The binder covers a largely helical surface of the Nocardioides serine/threonine-protein kinase RsbW, where exposed methionines, leucines and valines lie among acidic side chains and a few arginines. All structures and effects on binding described here are computed, not measured.

Target sequence: MTDRLLPGLEAVLQSEVPTTLEGVDAVHDLLAAFWEQEPEVPDLCRMRVETAVVEVVANIVEHAFAADQTSGADGQHRRLTIAVGREDASIVVACRDNGLPAAIDLSDVTMPDDDAESGRGLAMAIQVLDELRYEHREGRNFWRLTCTM

Starting binder, a 71-residue minibinder: MIFEEFYERFKEELENGEDEFYKLALEFFEILMEEMDEEEDLDEEEKELLDKRFKYHFTFFAEIVNRKINQ

A model of the two together, with the target as the first chain:
Amino acid sequence: MTDRLLPGLEAVLQSEVPTTLEGVDAVHDLLAAFWEQEPEVPDLCRMRVETAVVEVVANIVEHAFAADQTSGADGQHRRLTIAVGREDASIVVACRDNGLPAAIDLSDVTMPDDDAESGRGLAMAIQVLDELRYEHREGRNFWRLTCTM
Amino acid sequence: MIFEEFYERFKEELENGEDEFYKLALEFFEILMEEMDEEEDLDEEEKELLDKRFKYHFTFFAEIVNRKINQ
């Protein structure tokens, strides 16, 4: 059963991938297909979206590496679902993963020197997006990234 | 190679120019280069993830620059 992450948005592409290094490749492929469908999206917006999504997904994969050392007798695979779509003049990317809650404070983002848990990648993602929303509920993480053209 | 040459070629424009694309690219390259300088503290999976991030970001940057040059 596949839940749609962006119901009601236009031109939605969605994919489910393993939460591994190969998932990062799949994100690139998904976004490349989306840009071919939406040739009018400006290059700056594409850059902002690509940068933010890769860094969010890299954060998800990194935390899955840490969790897998102690988990997993139950046969569950860590999964990442990614969707990209358009809402008026905005590009929206949604990610859902079944990892541990992210340690992120979206209300007051500070650039720590080398704090791996807060991550320079997430700080870059916040800096280039118009909005990044995060919620952990029912054992899953939900991410929503927005870049207005 | 292409990314390094392009970065060095446009560094002054990124630092003094007004094109938002290049300003973001300069800031992004500097952050990634700082992470690469600290990579010896990472295990192999973390290094592979950093390398993959580096490759994709720089590849996408080069694609955009090629489009801007060919416009």

The binder's second and third helices form the interface. Each variant is made from the working design, meaning the best so far, and compared with it.

The first substitution is R to V at position 53, in helix 3, where the arginine lies against target E55 and A58 and forms a salt bridge with E55. This is predicted to weaken binding, so R53 stays. The variant has no reliable pose from which to read contacts, but a short, neutral valine could not supply that salt bridge.

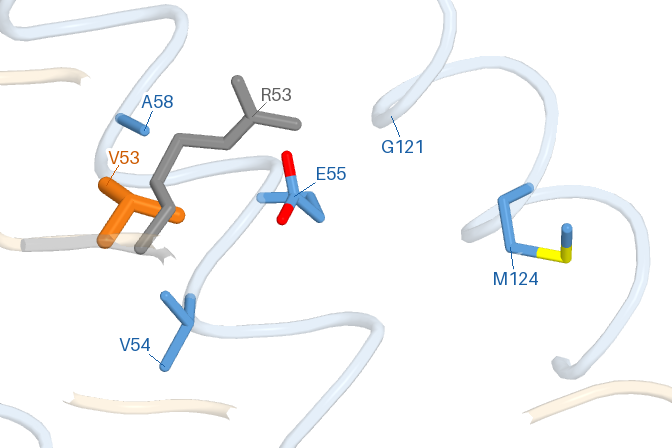
R to V at position 53 near target V54, E55 and A58, with the old side chain gray, the new one orange and target residues blue. Dashes in these pictures mark polar contacts in a single prediction; the discussion ignores those that don't recur across predictions.

Next, R to M at position 53 replaces the same partner of target E55 with a long, uncharged side chain. The predicted loss is large, and again the binding mode is uncertain. Since methionine offers much of arginine's reach, the two variants together suggest that the charged tip matters here. R53 is retained.

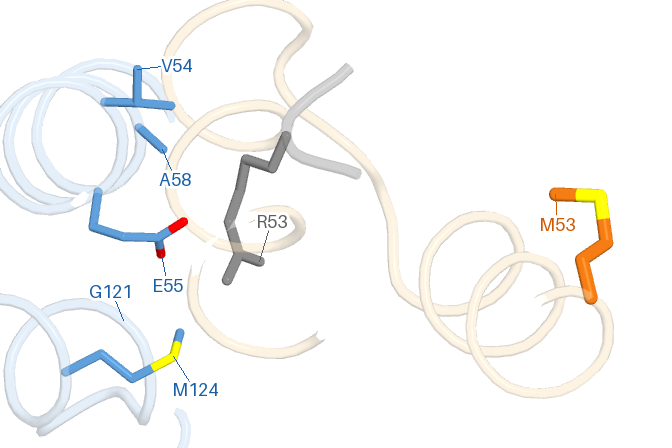
R to M at position 53, laid onto the earlier design's pose, near target V54, E55 and A58.

Further along helix 3 comes F to R at position 60, whose ring rests on target R46, M47 and E50. The modelled interface improves, and this becomes the working design. The arginine gives up packing with R46 and M47 but makes a salt bridge with E50. Pairing with that carboxylate appears to be worth more than the ring's broader contact.

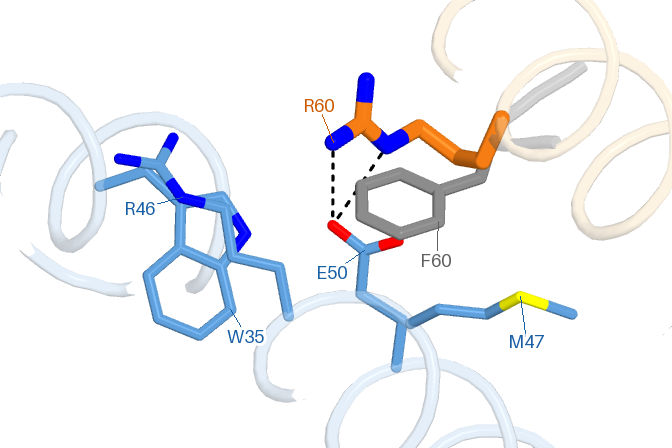
F to R at position 60, with target W35, R46, M47 and E50.

In helix 2, F to L at position 28 shrinks a side chain that touches target T51 and M124. The result is a predicted gain, and L28 is carried forward. Leucine keeps the T51 contact and lets go of M124. Meanwhile binder L24 reaches target R48, binder E27 meets target M124, and binder E38 pairs with target R120. The smaller residue may let the helix settle more closely.

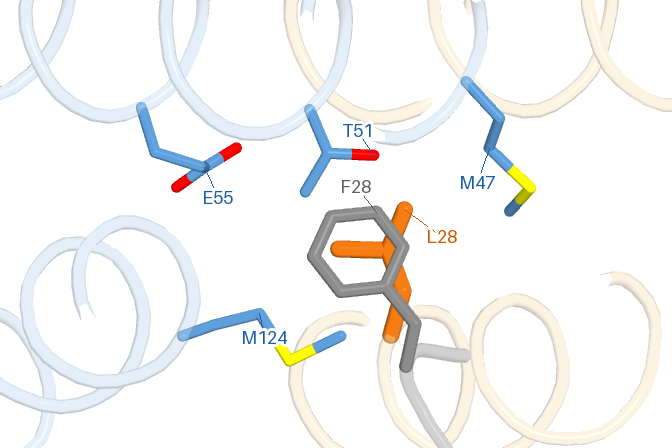
F to L at position 28, with target M47, T51, E55 and M124.

One variant combines I to W at position 31, R to G at position 60 and I to V at position 64. I31 touches target M111, R120 and M124, R60 pairs with target E50, and I64 sits against target D43. The modelled interface deteriorates sharply, and the set is discarded. The tryptophan contacts target E55, G121 and M124, the valine keeps D43, and the glycine makes no lasting contact. Losing the E50 salt bridge and putting a flexible glycine in a helix are plausible costs, though no substitution can be singled out.

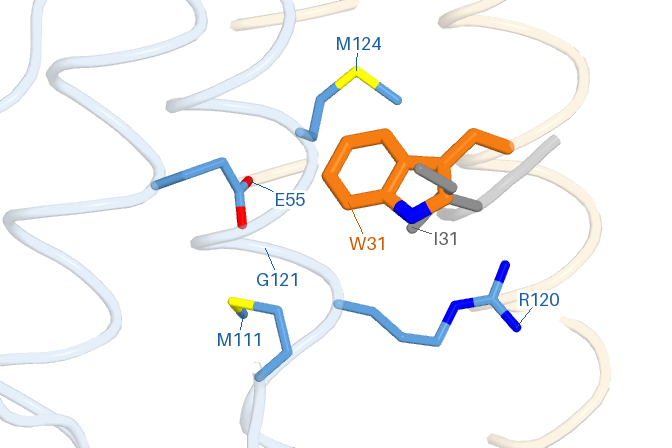
I to W at position 31, with target E55, M111, R120, G121 and M124.

E to N at position 38 neutralizes a helix 2 glutamate that pairs with target R120 but also lies near target E117. Predicted binding is about the same, and E38 remains. The asparagine engages neither residue consistently, so the lost attraction and the relieved repulsion may roughly cancel.

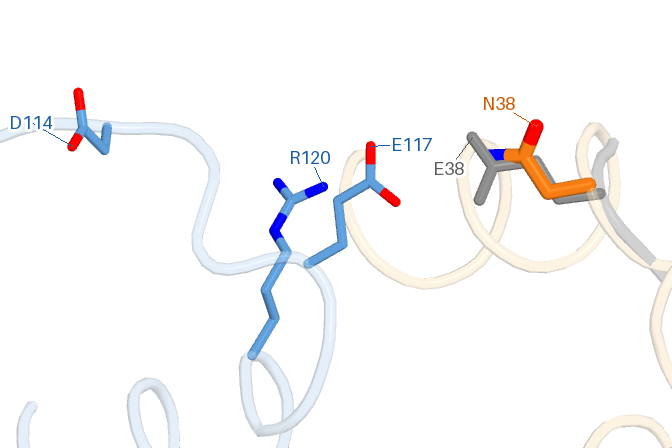
E to N at position 38, with target D114, E117 and R120.

The next variant brings together F to L at position 21, I to Y at position 64 and R to K at position 67. F21 leans on target L44 and M47, while I64 touches target D43 and R67 forms a salt bridge with it. The combination is computed to be favorable, and all three enter the working design. Binder L21 keeps both contacts and adds D43, and K67 preserves the salt bridge. Y64 spreads over target D43, R46, M47 and E50, hydrogen bonding to E50. That ring and hydroxyl suit such a mixed patch, but the gain can only be credited to the group.

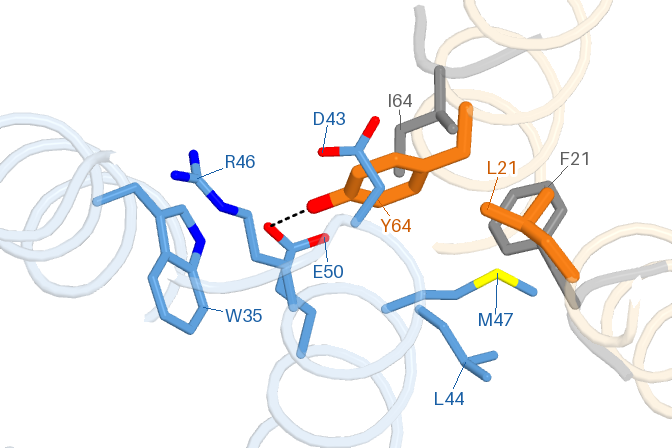
I to Y at position 64 and F to L at position 21, with target D43, L44, R46, M47 and E50.

E to F at position 20, E to I at position 35 and K to Y at position 67 exchange charged residues for more hydrophobic ones. The originals contact target L44, R120 and D43 respectively, the last through a salt bridge. Together they are predicted to impair binding severely and are dropped. The binder shifts on the target: F20 lands on target M47, R48, T51 and V128, Y67 moves to M47, and I35 has no stable partner. Binder L21 and L24 lose packing and the D43 salt bridge disappears, so the new contacts seem to come at the expense of a better arrangement.

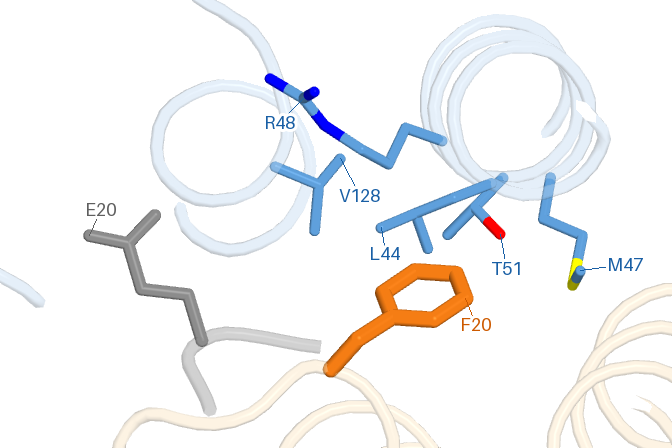
E to F at position 20, with the old binder laid onto the new pose, near target L44, M47, R48, T51 and V128.

A to F at position 25 enlarges a helix 2 residue that only grazes target M47. This is computed to be unfavorable, and alanine stays. The ring finds no consistent target contact, while binder L21, L28 and L32 lose their contacts with target D43, V128 and M124 respectively. Its bulk may be disturbing how the helix sits.

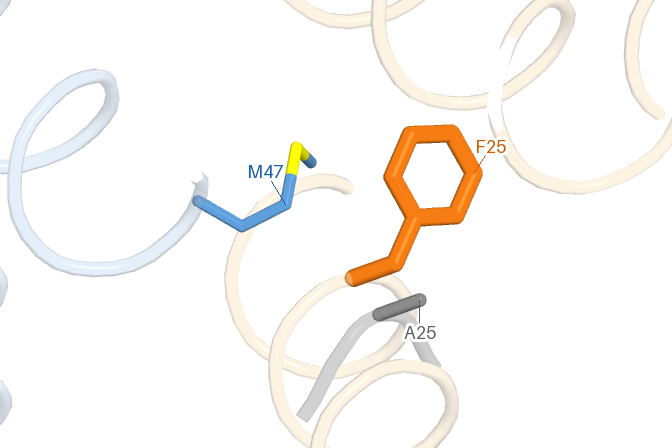
A to F at position 25, beside target M47.

With I to Q at position 31, a residue resting on target M124 becomes polar. The prediction hardly moves, so I31 is kept. Glutamine still touches M124, and also lies along target R120 and hydrogen bonds to its backbone. Binder E34 loses its salt bridge to R120, however, which may help offset those additions.

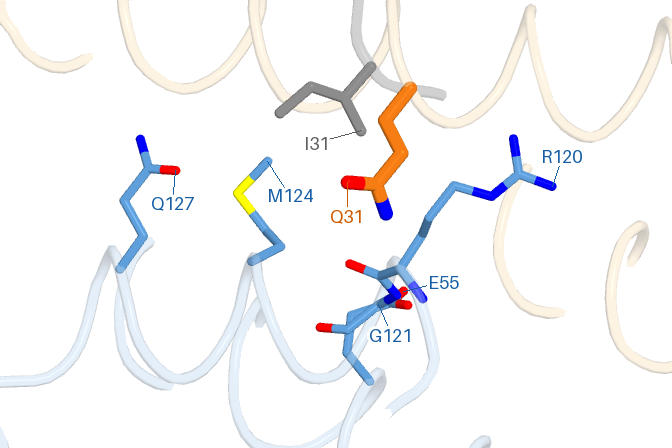
I to Q at position 31, with target R120, G121, M124 and Q127.

F to Y at position 61 adds a hydroxyl to a helix 3 ring that contacts target M47. The modelled interface is essentially as good as before, and F61 stays. Tyrosine keeps M47 and hydrogen bonds to target T51, but binder L28 loses its own T51 contact, so this looks like an even trade.

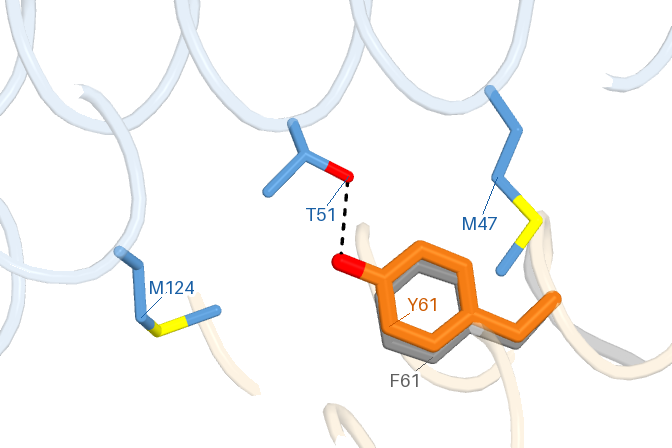
F to Y at position 61, with target M47, T51 and M124.

In helix 1, F to Y at position 10 alters a residue with no regular target contact. No clear gain or loss is predicted, and the substitution is not adopted. The tyrosine also stays clear of the target, and the contacts that shift elsewhere have no obvious link to it.

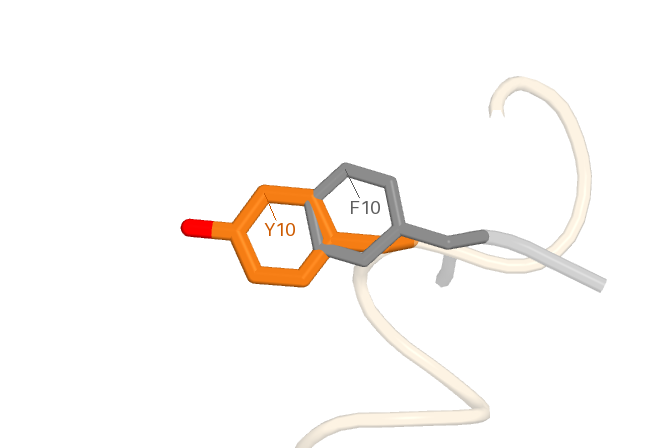
F to Y at position 10, with no target residue close enough to be drawn.

E to Q at position 46 removes a negative charge that helix 3 holds close to target E62. Predicted binding stays level, leaving E46 in place. The glutamine hydrogen bonds to E62, which sounds helpful, but this peripheral pair may be too exposed to water to count for much.

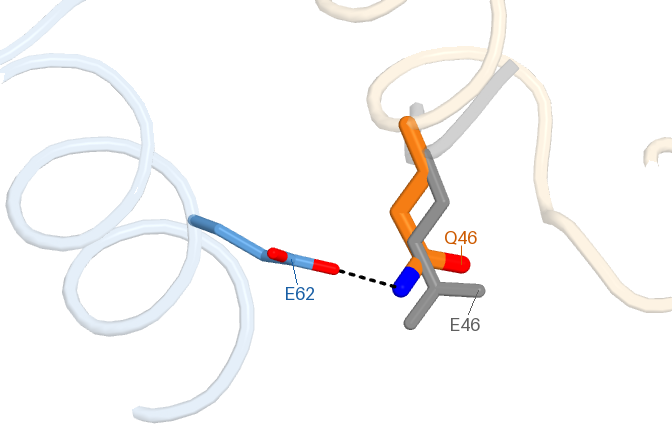
E to Q at position 46, beside target E62.

E to R at position 48 reverses the charge of a helix 3 residue lying against target L21. The computed effect is negligible, and E48 is retained. Arginine only brushes that leucine and gains no acidic partner, which probably explains why charge makes so little difference.

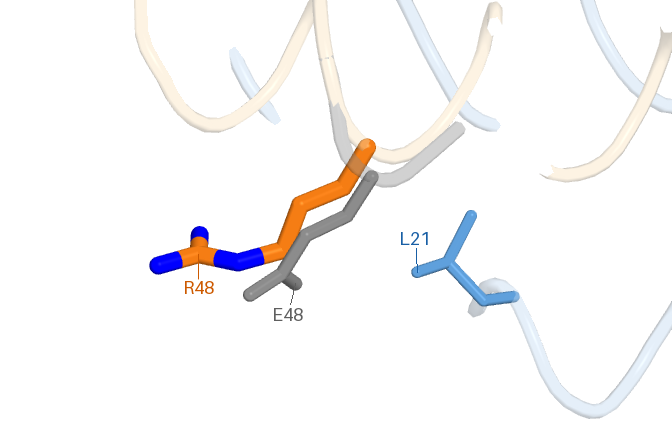
E to R at position 48, beside target L21.

Another variant joins E to I at position 34, E to M at position 46 and L to Y at position 49. E34 forms a salt bridge with target R120, E46 is near target E62, and L49 nestles among target L21, A58 and E62. Binding is predicted to weaken greatly, and none is kept. With no dependable pose, the cause is open. Crowding by the tyrosine is one candidate and the missing salt bridge another, although that bridge also vanishes in the glutamine 31 variant without a predicted penalty.

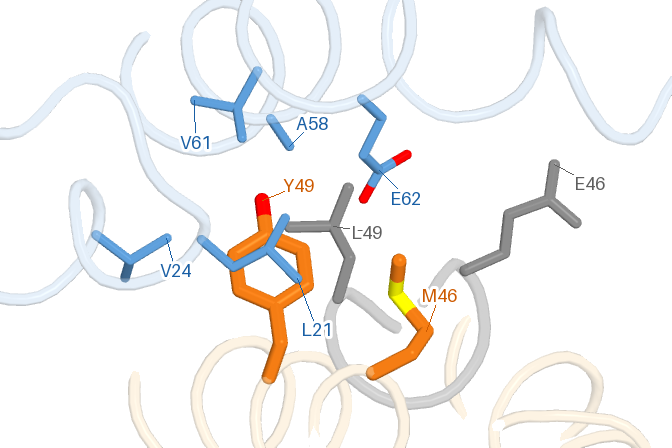
L to Y at position 49 and E to M at position 46, with target L21, V24, A58, V61 and E62.

R to Y at position 60 puts an aromatic ring in place of the arginine paired with target E50. The modelled interface deteriorates, so R60 stays. Tyrosine covers target R46, M47 and E50, as the original phenylalanine does, but cannot form the salt bridge. Both rings fare worse than arginine, which points to charge as the useful feature.

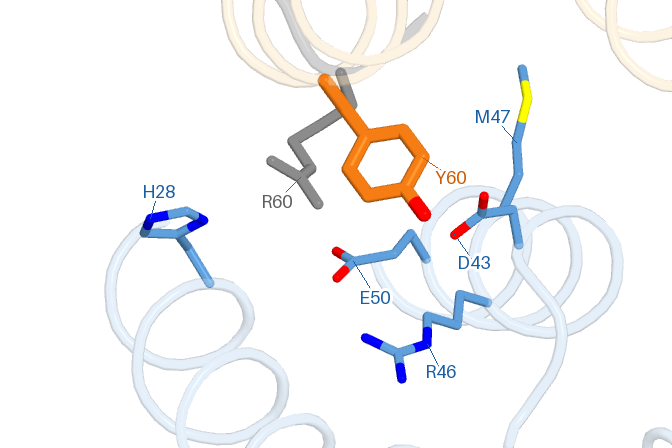
R to Y at position 60, with target D43, R46, M47 and E50.

The best design overall carries F to L at positions 21 and 28, F to R at position 60, I to Y at position 64 and R to K at position 67. Its interface is predicted with confidence and is computed to be far more favorable than the starting one.

Final binder: MIFEEFYERFKEELENGEDELYKLALELFEILMEEMDEEEDLDEEEKELLDKRFKYHFTRFAEYVNKKINQ

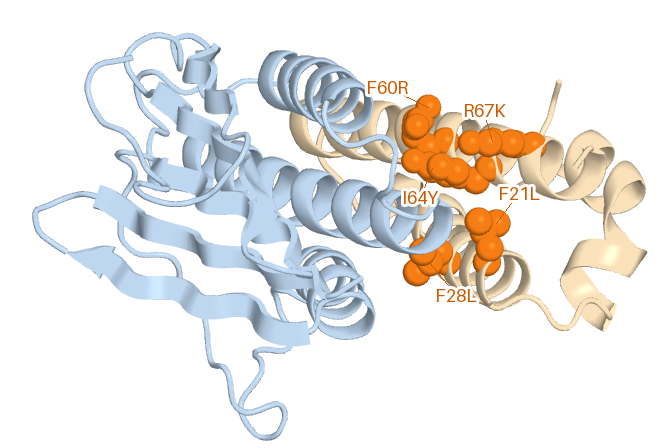
The whole final complex, with the target pale blue, the binder pale orange and side chains that differ from the start as orange spheres.

For this target, the predictions favor positive charges on helix 3 placed directly against acidic residues. The clearest cases are binder R53 with target E55 and binder R60 with target E50. Binder K52 and K67 make similar pairs with target D25 and D43, though neither is tested alone. The same helix sets L49, Y56 and H57 against the surface, and its Y64 offers both packing and a hydrogen bond to target E50.

On helix 2, the predictions favor medium-sized aliphatic side chains at binder positions 21, 24 and 28, covering target L44, M47, T51, M124 and V128, with the direct evidence at position 28. Position 25 prefers alanine to a large ring. Binder positions 10, 31, 38, 46, 48 and 61 tolerate the single substitutions tried, and an added hydrogen bond is not by itself a predicted gain. The changes to avoid are neutralizing position 53 or 60, adding bulk at position 25, and swapping several charged interface residues for hydrophobic ones at once.